Designing a minibinder against the bacterial toxin RelE

The starting binder lays its two helices across a largely hydrophobic surface of RelE, a bacterial addiction module toxin. This surface combines a helix near the target's N-terminus with several strands and loops, and it includes a few charged residues.

Target sequence: MLLCIIARQLKIGKIGGTYTLMYEIEYTPQAIEDLQFFRKNDQKQILDNIEIQLQYEPTVETRNRKQMRPNDLAAWELRIGKFRILYNVDEVVLIVEVQRIGEKQGNAFLFRGQQEDV

Starting binder: SNMTEKQFFKKMQKIEKARQKALKAAAKAIRKKYGSGKKTEKMVEKAQRAIIKAANEAALKVIKAYNQ

All structures and effects on binding described here come from computational prediction, and none is measured. Each variant is made from the best design so far and compared with it.

1. Binder Phe8 rests against target Ile12 and Tyr19, while binder Phe9 touches both of those and target Leu3, Ile6, Ala7 and Leu10. What happens with F8Y and F9M together?

Result: The variant is predicted to bind much more weakly and is dropped. It cannot be placed reliably on the target, so its contacts are unknown. Adding a hydroxyl to one ring and replacing the other with a flexible chain may spoil a hydrophobic cluster, but either change could be responsible.

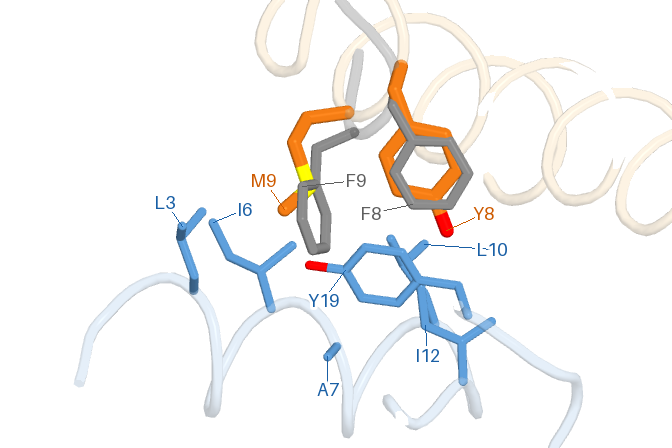
F8Y and F9M, laid onto the earlier design's pose, with old side chains in gray, new ones in orange and target Leu3, Ile6, Ala7, Leu10, Ile12 and Tyr19 in blue. Here and below, any dashes link polar atoms that lie close in one sampled model; the discussion ignores those that don't recur across predictions.

2. Binder Arg49, in the second helix, forms a salt bridge with target Asp90 and lies against target Val92 and Val93. What does R49E do?

Result: This change is expected to hurt, so Arg49 stays. Glu49 makes no lasting contact, and the salt bridge from binder Glu5 to target Lys14 also disappears, although binder Arg19 gains contacts. The likely cost is turning an attraction to target Asp90 into a repulsion.

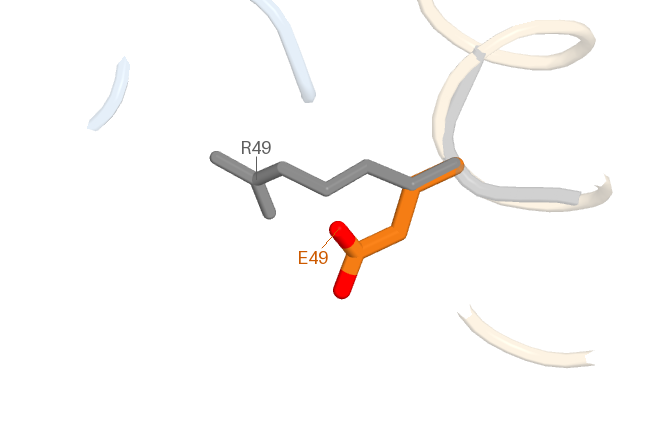
R49E, with the old binder laid onto the new pose and no target residue near enough to draw.

3. Binder Met12, in the first helix, only grazes target Leu10 and Ile12, and binder Leu60, in the second, sits against target Leu21. How do M12E and L60M fare?

Result: The pair gives a better predicted binder, which becomes the best design so far. Glu12 meets target Ile12 and Met60 stays on target Leu21. The pose shifts: binder Glu16 and Arg19 hydrogen-bond to the target backbone at Leu10 and Arg8, while binder Glu5 loses its salt bridge and Phe9 leaves target Leu3 and Ile6. The new backbone bonds may outweigh those losses, though neither change can be credited alone.

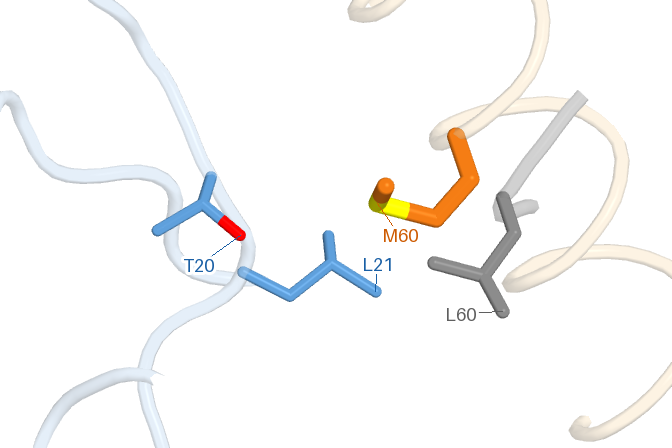
L60M beside target Thr20 and Leu21.

4. Binder Lys53 leans on Val92 in a target loop. What is the effect of K53Q?

Result: The variant is predicted to bind more tightly, and Gln53 is carried forward. It only brushes target Val92, and binder Asn56 loses contact with target Leu94, so the contacts do not explain the gain. A neutral amide may be easier than a charge to accommodate beside this nonpolar residue.

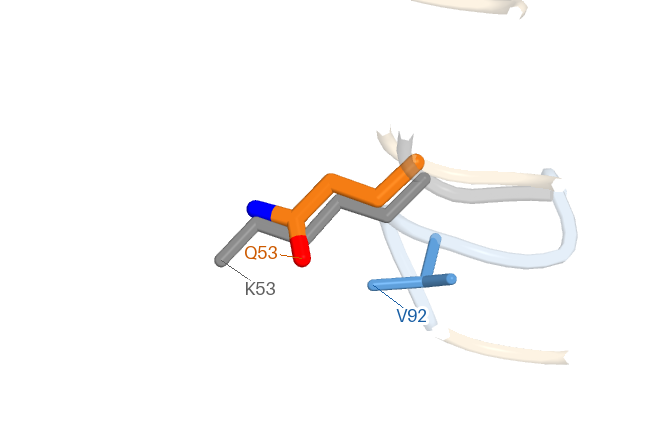
K53Q next to target Val92.

5. Binder Glu16 touches target Gln9 and hydrogen-bonds to the backbone of target Leu10. What follows when E16Q removes its charge?

Result: Predicted binding is weaker, and the variant is set aside. Gln16 keeps both interactions and adds packing against target Leu10, while binder Gln20 gains a hydrogen bond to the backbone of target Ile6. These contacts do not account for the loss.

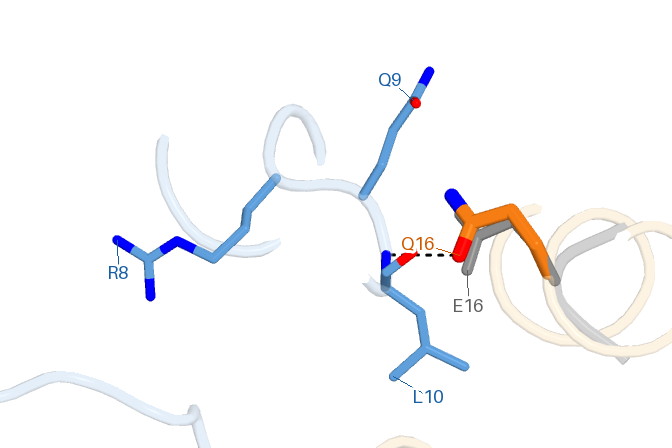
E16Q with target Arg8, Gln9 and Leu10.

6. Binder Ile63 nestles among target Ile12, Tyr19, Thr20 and Leu21. How does the design respond to I63Y?

Result: It becomes a far poorer predicted binder, with no dependable pose, so Ile63 stays. A site enclosed by these strand residues probably lacks room for a long aromatic side chain with a polar tip.

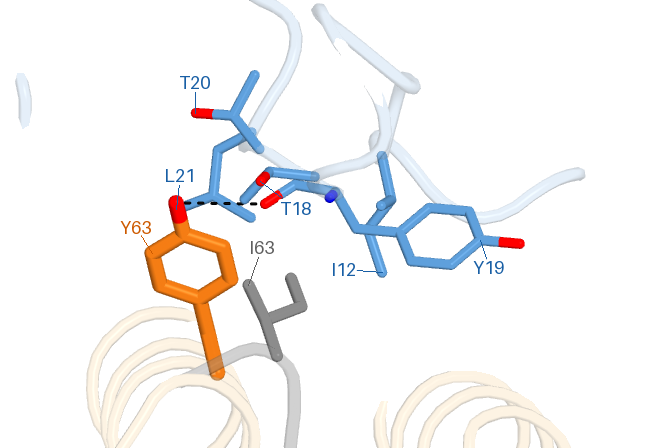
I63Y among target Ile12, Thr18, Tyr19, Thr20 and Leu21.

7. Binder Glu12 contacts target Ile12, binder Glu16 bonds to the backbone of target Leu10, and binder Arg49 pairs with target Asp90. What comes of combining E12L, E16A and R49K?

Result: Together they are expected to hurt greatly, and none is kept. Leu12 still meets target Ile12, and Ala16 touches target Leu10 without the hydrogen bond. Lys49 retains the salt bridge but moves from target Val92 to Val93, and binder Ile52 also leaves Val92. The missing bond or the altered loop packing could matter, but the changes cannot be separated.

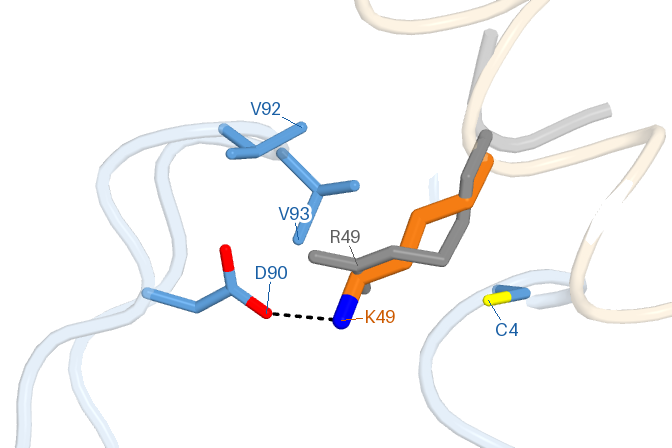
R49K with target Cys4, Asp90, Val92 and Val93.

8. Near the binder's C-terminus, Asn67 touches target Thr18 and hydrogen-bonds to the backbone of target Tyr19. What does N67V do?

Result: Much weaker binding is predicted, and Asn67 is retained. The binder adopts a different pose, with Val67 against target Gln43 and Lys44. A valine side chain cannot form hydrogen bonds, which suggests that the asparagine helps fix this end of the helix in place.

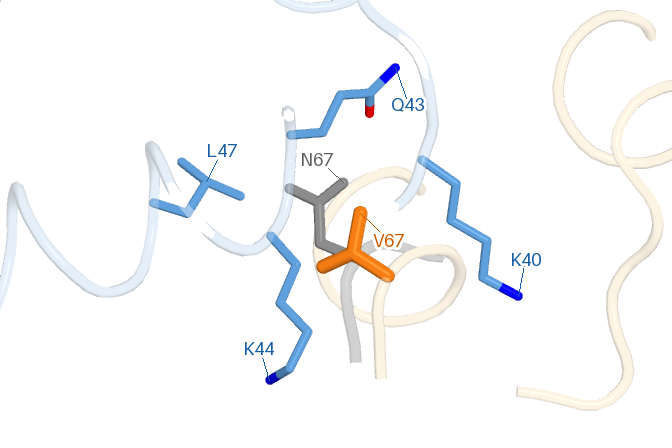
N67V, with the old binder laid onto the new pose, near target Lys40, Gln43, Lys44 and Leu47.

9. With Glu12, Gln53 and Met60 now in the binder, its Arg49 still pairs with target Asp90 and touches target Val92. How does R49E fare in this setting?

Result: The change is expected to hurt severely and is discarded. Glu49 loses the salt bridge and only skims target Val92 and Val93, while binder Ile52 slips off Val92. Losses in both settings support the idea that an acid is poorly suited to face target Asp90.

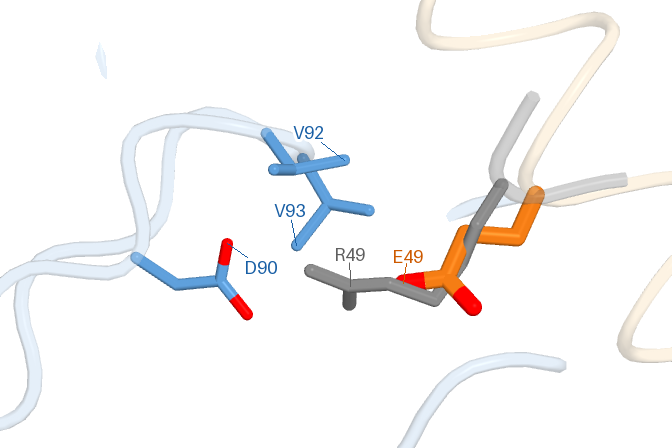
R49E with target Asp90, Val92 and Val93.

10. Binder Phe9 now rests on target Tyr19, and binder Gln53 brushes target Val92. What happens with F9Q and Q53K?

Result: This is a much poorer predicted binder, and neither change is adopted. Gln9 has no stable partner, and Lys53 makes only slight contact with target Val92. Losing the aromatic contact probably contributes, but the variant also undoes the favorable K53Q.

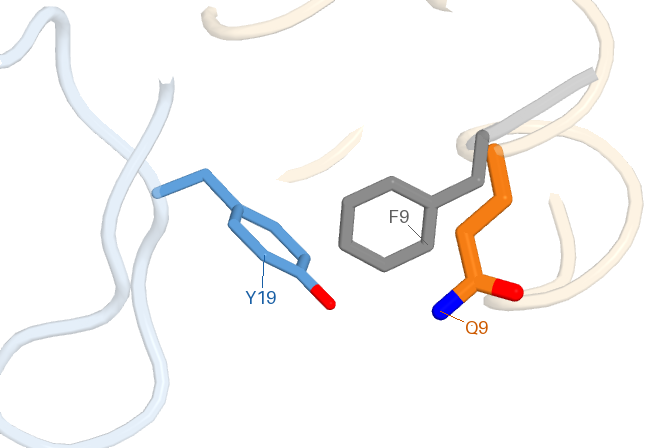
F9Q beside target Tyr19.

11. Binder Ala55 scarcely reaches target Leu10. What does the longer side chain of A55R bring?

Result: Predicted binding is essentially unchanged, so Ala55 stays. Arg55 lies against target Leu10, and binder Arg19 switches its backbone hydrogen bond from target Arg8 to Ile6. The added packing may be offset by the cost of ordering a long, charged side chain.

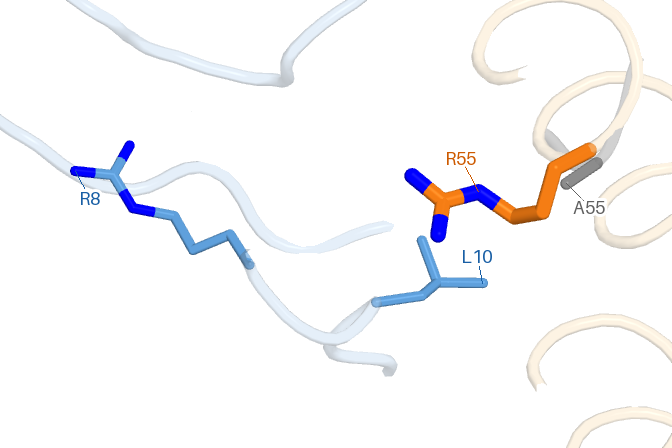
A55R near target Arg8 and Leu10.

12. Binder Glu5, early in the first helix, hydrogen-bonds to target Tyr19. What is the effect of E5M?

Result: The variant is predicted to bind far more weakly and is rejected. No reliable pose emerges. Methionine is a poor substitute for a carboxylate as a hydrogen-bond acceptor, so the change may remove an anchor for this helix.

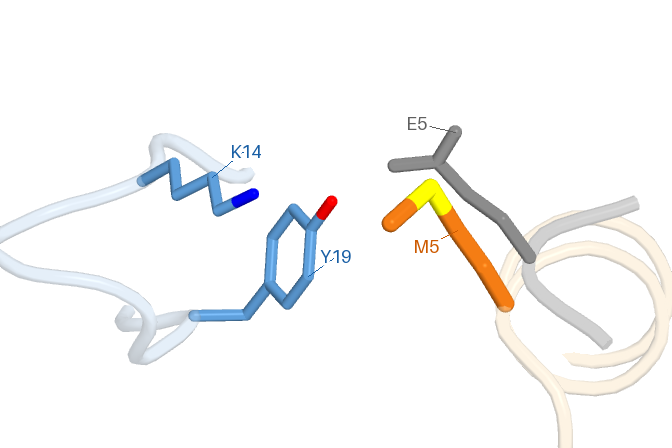
E5M with target Lys14 and Tyr19.

13. The ring of binder Phe9 contacts target Tyr19. How does F9I, which keeps the position hydrophobic, turn out?

Result: It is expected to hurt badly, and Phe9 remains. Ile9 makes no consistent contact with the target. Hydrophobicity alone seems insufficient here, probably because the shorter, branched side chain lacks the ring's reach and flat face.

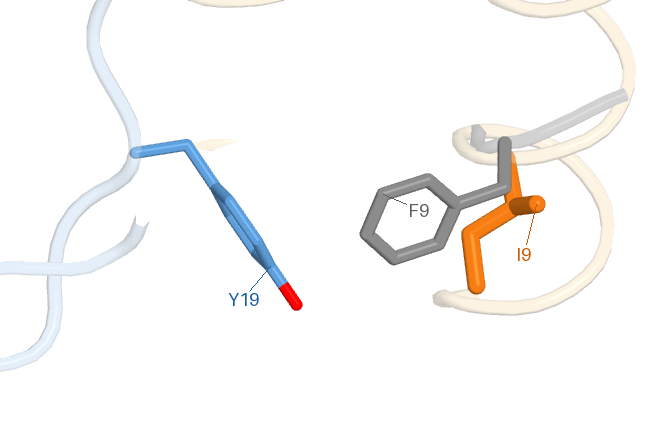
F9I beside target Tyr19.

14. Binder Glu16 engages target Gln9 and the Leu10 backbone, binder Glu41 has no regular partner, and binder Gln48 lies against target Ile6. What do E16Q, E41D and Q48L do together?

Result: The variant is predicted to bind more tightly and becomes the best design so far. Gln16 keeps its backbone bond and adds packing against target Leu10, and binder Gln20 bonds to the backbone of target Ile6. Asp41 grazes target Leu2, and Leu48 sits on target Ile6. Since E16Q alone is unfavorable, the gain presumably depends on one or both of its companions. Matching leucine to a nonpolar isoleucine is a plausible source, but no variant isolates it.

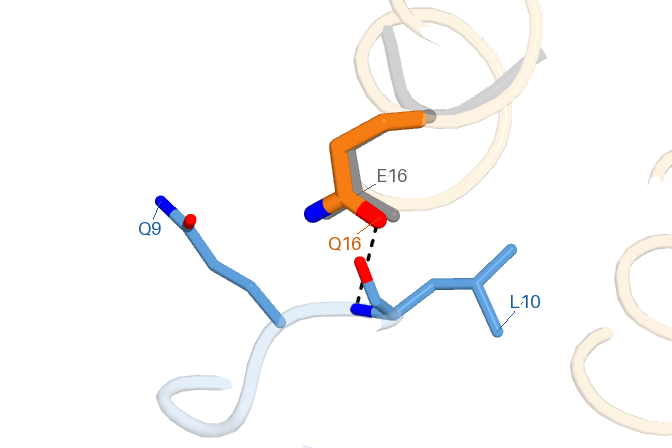
E16Q with target Gln9 and Leu10.

15. Binder Glu45 lies against Leu2 in the target's N-terminal helix. What does the charge reversal E45R do?

Result: The variant is predicted to bind about as well as before, and Glu45 is kept. Arg45 also touches target Leu2. This contact probably uses the aliphatic stretch that both side chains share, leaving the charge with little influence.

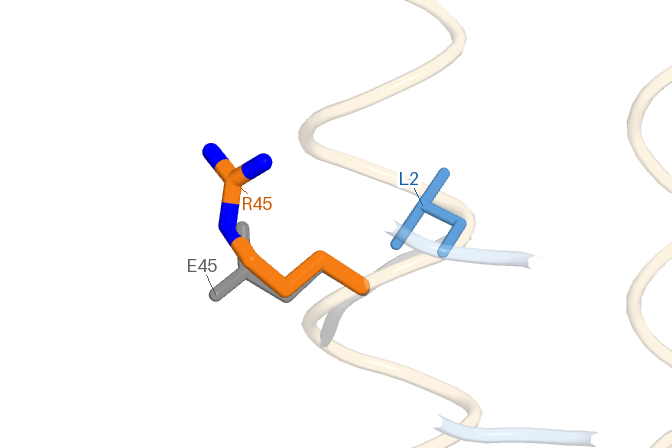
E45R next to target Leu2.

16. Binder Arg19 bonds to the backbone of target Arg8 and touches target Leu10, binder Asp41 grazes target Leu2, and binder Arg49 engages target Asp90 and Val92. How do R19K, D41Q and R49K fare?

Result: They make a far poorer predicted binder and are dropped. Lys19 loses the backbone bond, and Gln41 has no lasting contact. Lys49 keeps the salt bridge, but binder Ile52 leaves target Val92. Lysine may fail to reproduce the reach and hydrogen-bond geometry of arginine, although no single change can be blamed.

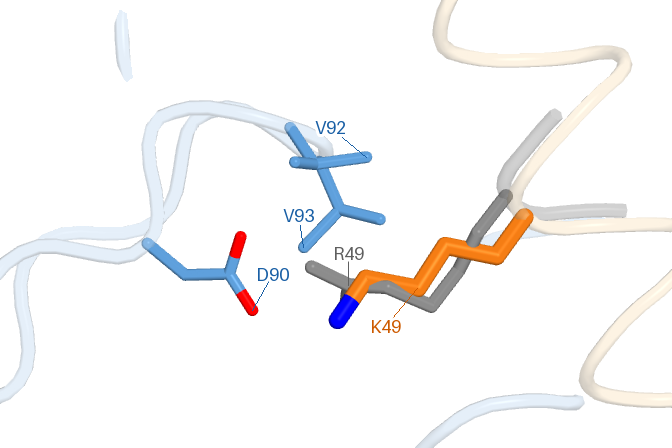
R49K with target Asp90, Val92 and Val93.

17. Binder Phe8 touches target Tyr19, binder Glu12 meets target Ile12, and binder Ala59 just reaches target Leu10 and Leu21. What results from F8Y, E12N and A59M?

Result: The combination is expected to hurt and is not kept. Tyr8 stays on target Tyr19, Asn12 only skims target Ile12, and Met59 contacts target Leu10, Ile12 and Leu21. However, binder Glu5 and Phe9 both lose their hold on target Tyr19, and binder Gln16 leaves target Gln9. These losses along the first helix may outweigh the new packing.

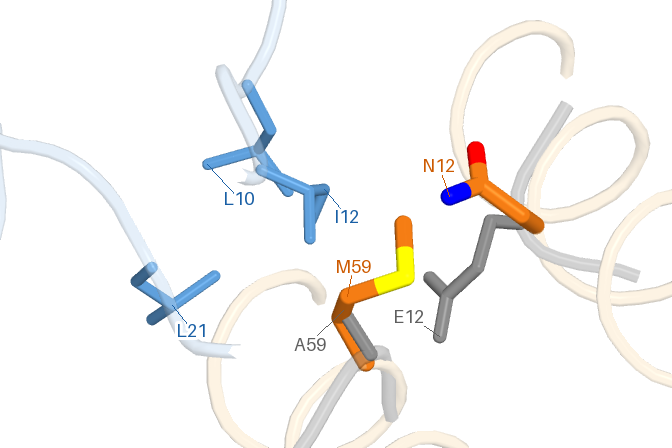
A59M and E12N with target Leu10, Ile12 and Leu21.

The best design overall is variant 14, which carries M12E, E16Q, E41D, Q48L, K53Q and L60M. It is predicted to bind much more tightly than the starting binder, and its interface is modelled with confidence.

Final binder: SNMTEKQFFKKEQKIQKARQKALKAAAKAIRKKYGSGKKTDKMVEKALRAIIQAANEAAMKVIKAYNQ

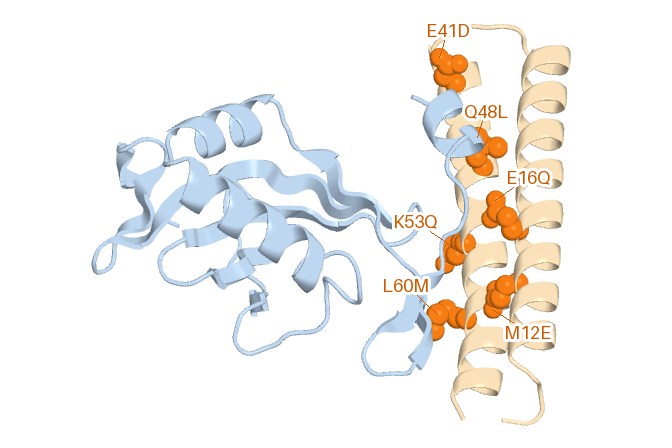
The whole final complex, with the target in pale blue, the binder in pale orange and side chains that differ from the start as orange spheres.

Against this surface of RelE, the predictions favor a binder that surrounds target Tyr19. Binder Glu5 hydrogen-bonds to it, Phe8 and Phe9 supply aromatic rings, Ile63 fits compactly beside it, and Asn67 bonds to its backbone. At the target's Asp90 and Val92, they favor arginine at binder position 49 and glutamine over lysine at 53, with binder Ile52 and Asn56 also engaging the valine.

Other features have support only in combination. Binder Glu12, Leu48 and Met60 cover target Ile12, Ile6 and Leu21 respectively, while polar side chains at binder positions 16, 19 and 20 bond to the target backbone. Binder positions 45 and 55 accept arginine without predicted benefit.

The predictions disfavor an acid at binder position 49, a side chain as bulky as tyrosine at 63, loss of the ring at 9, and nonpolar replacements at 5 or 67. Lysine at 19 or 49 and tyrosine at 8 also call for caution, although they appear only alongside other changes.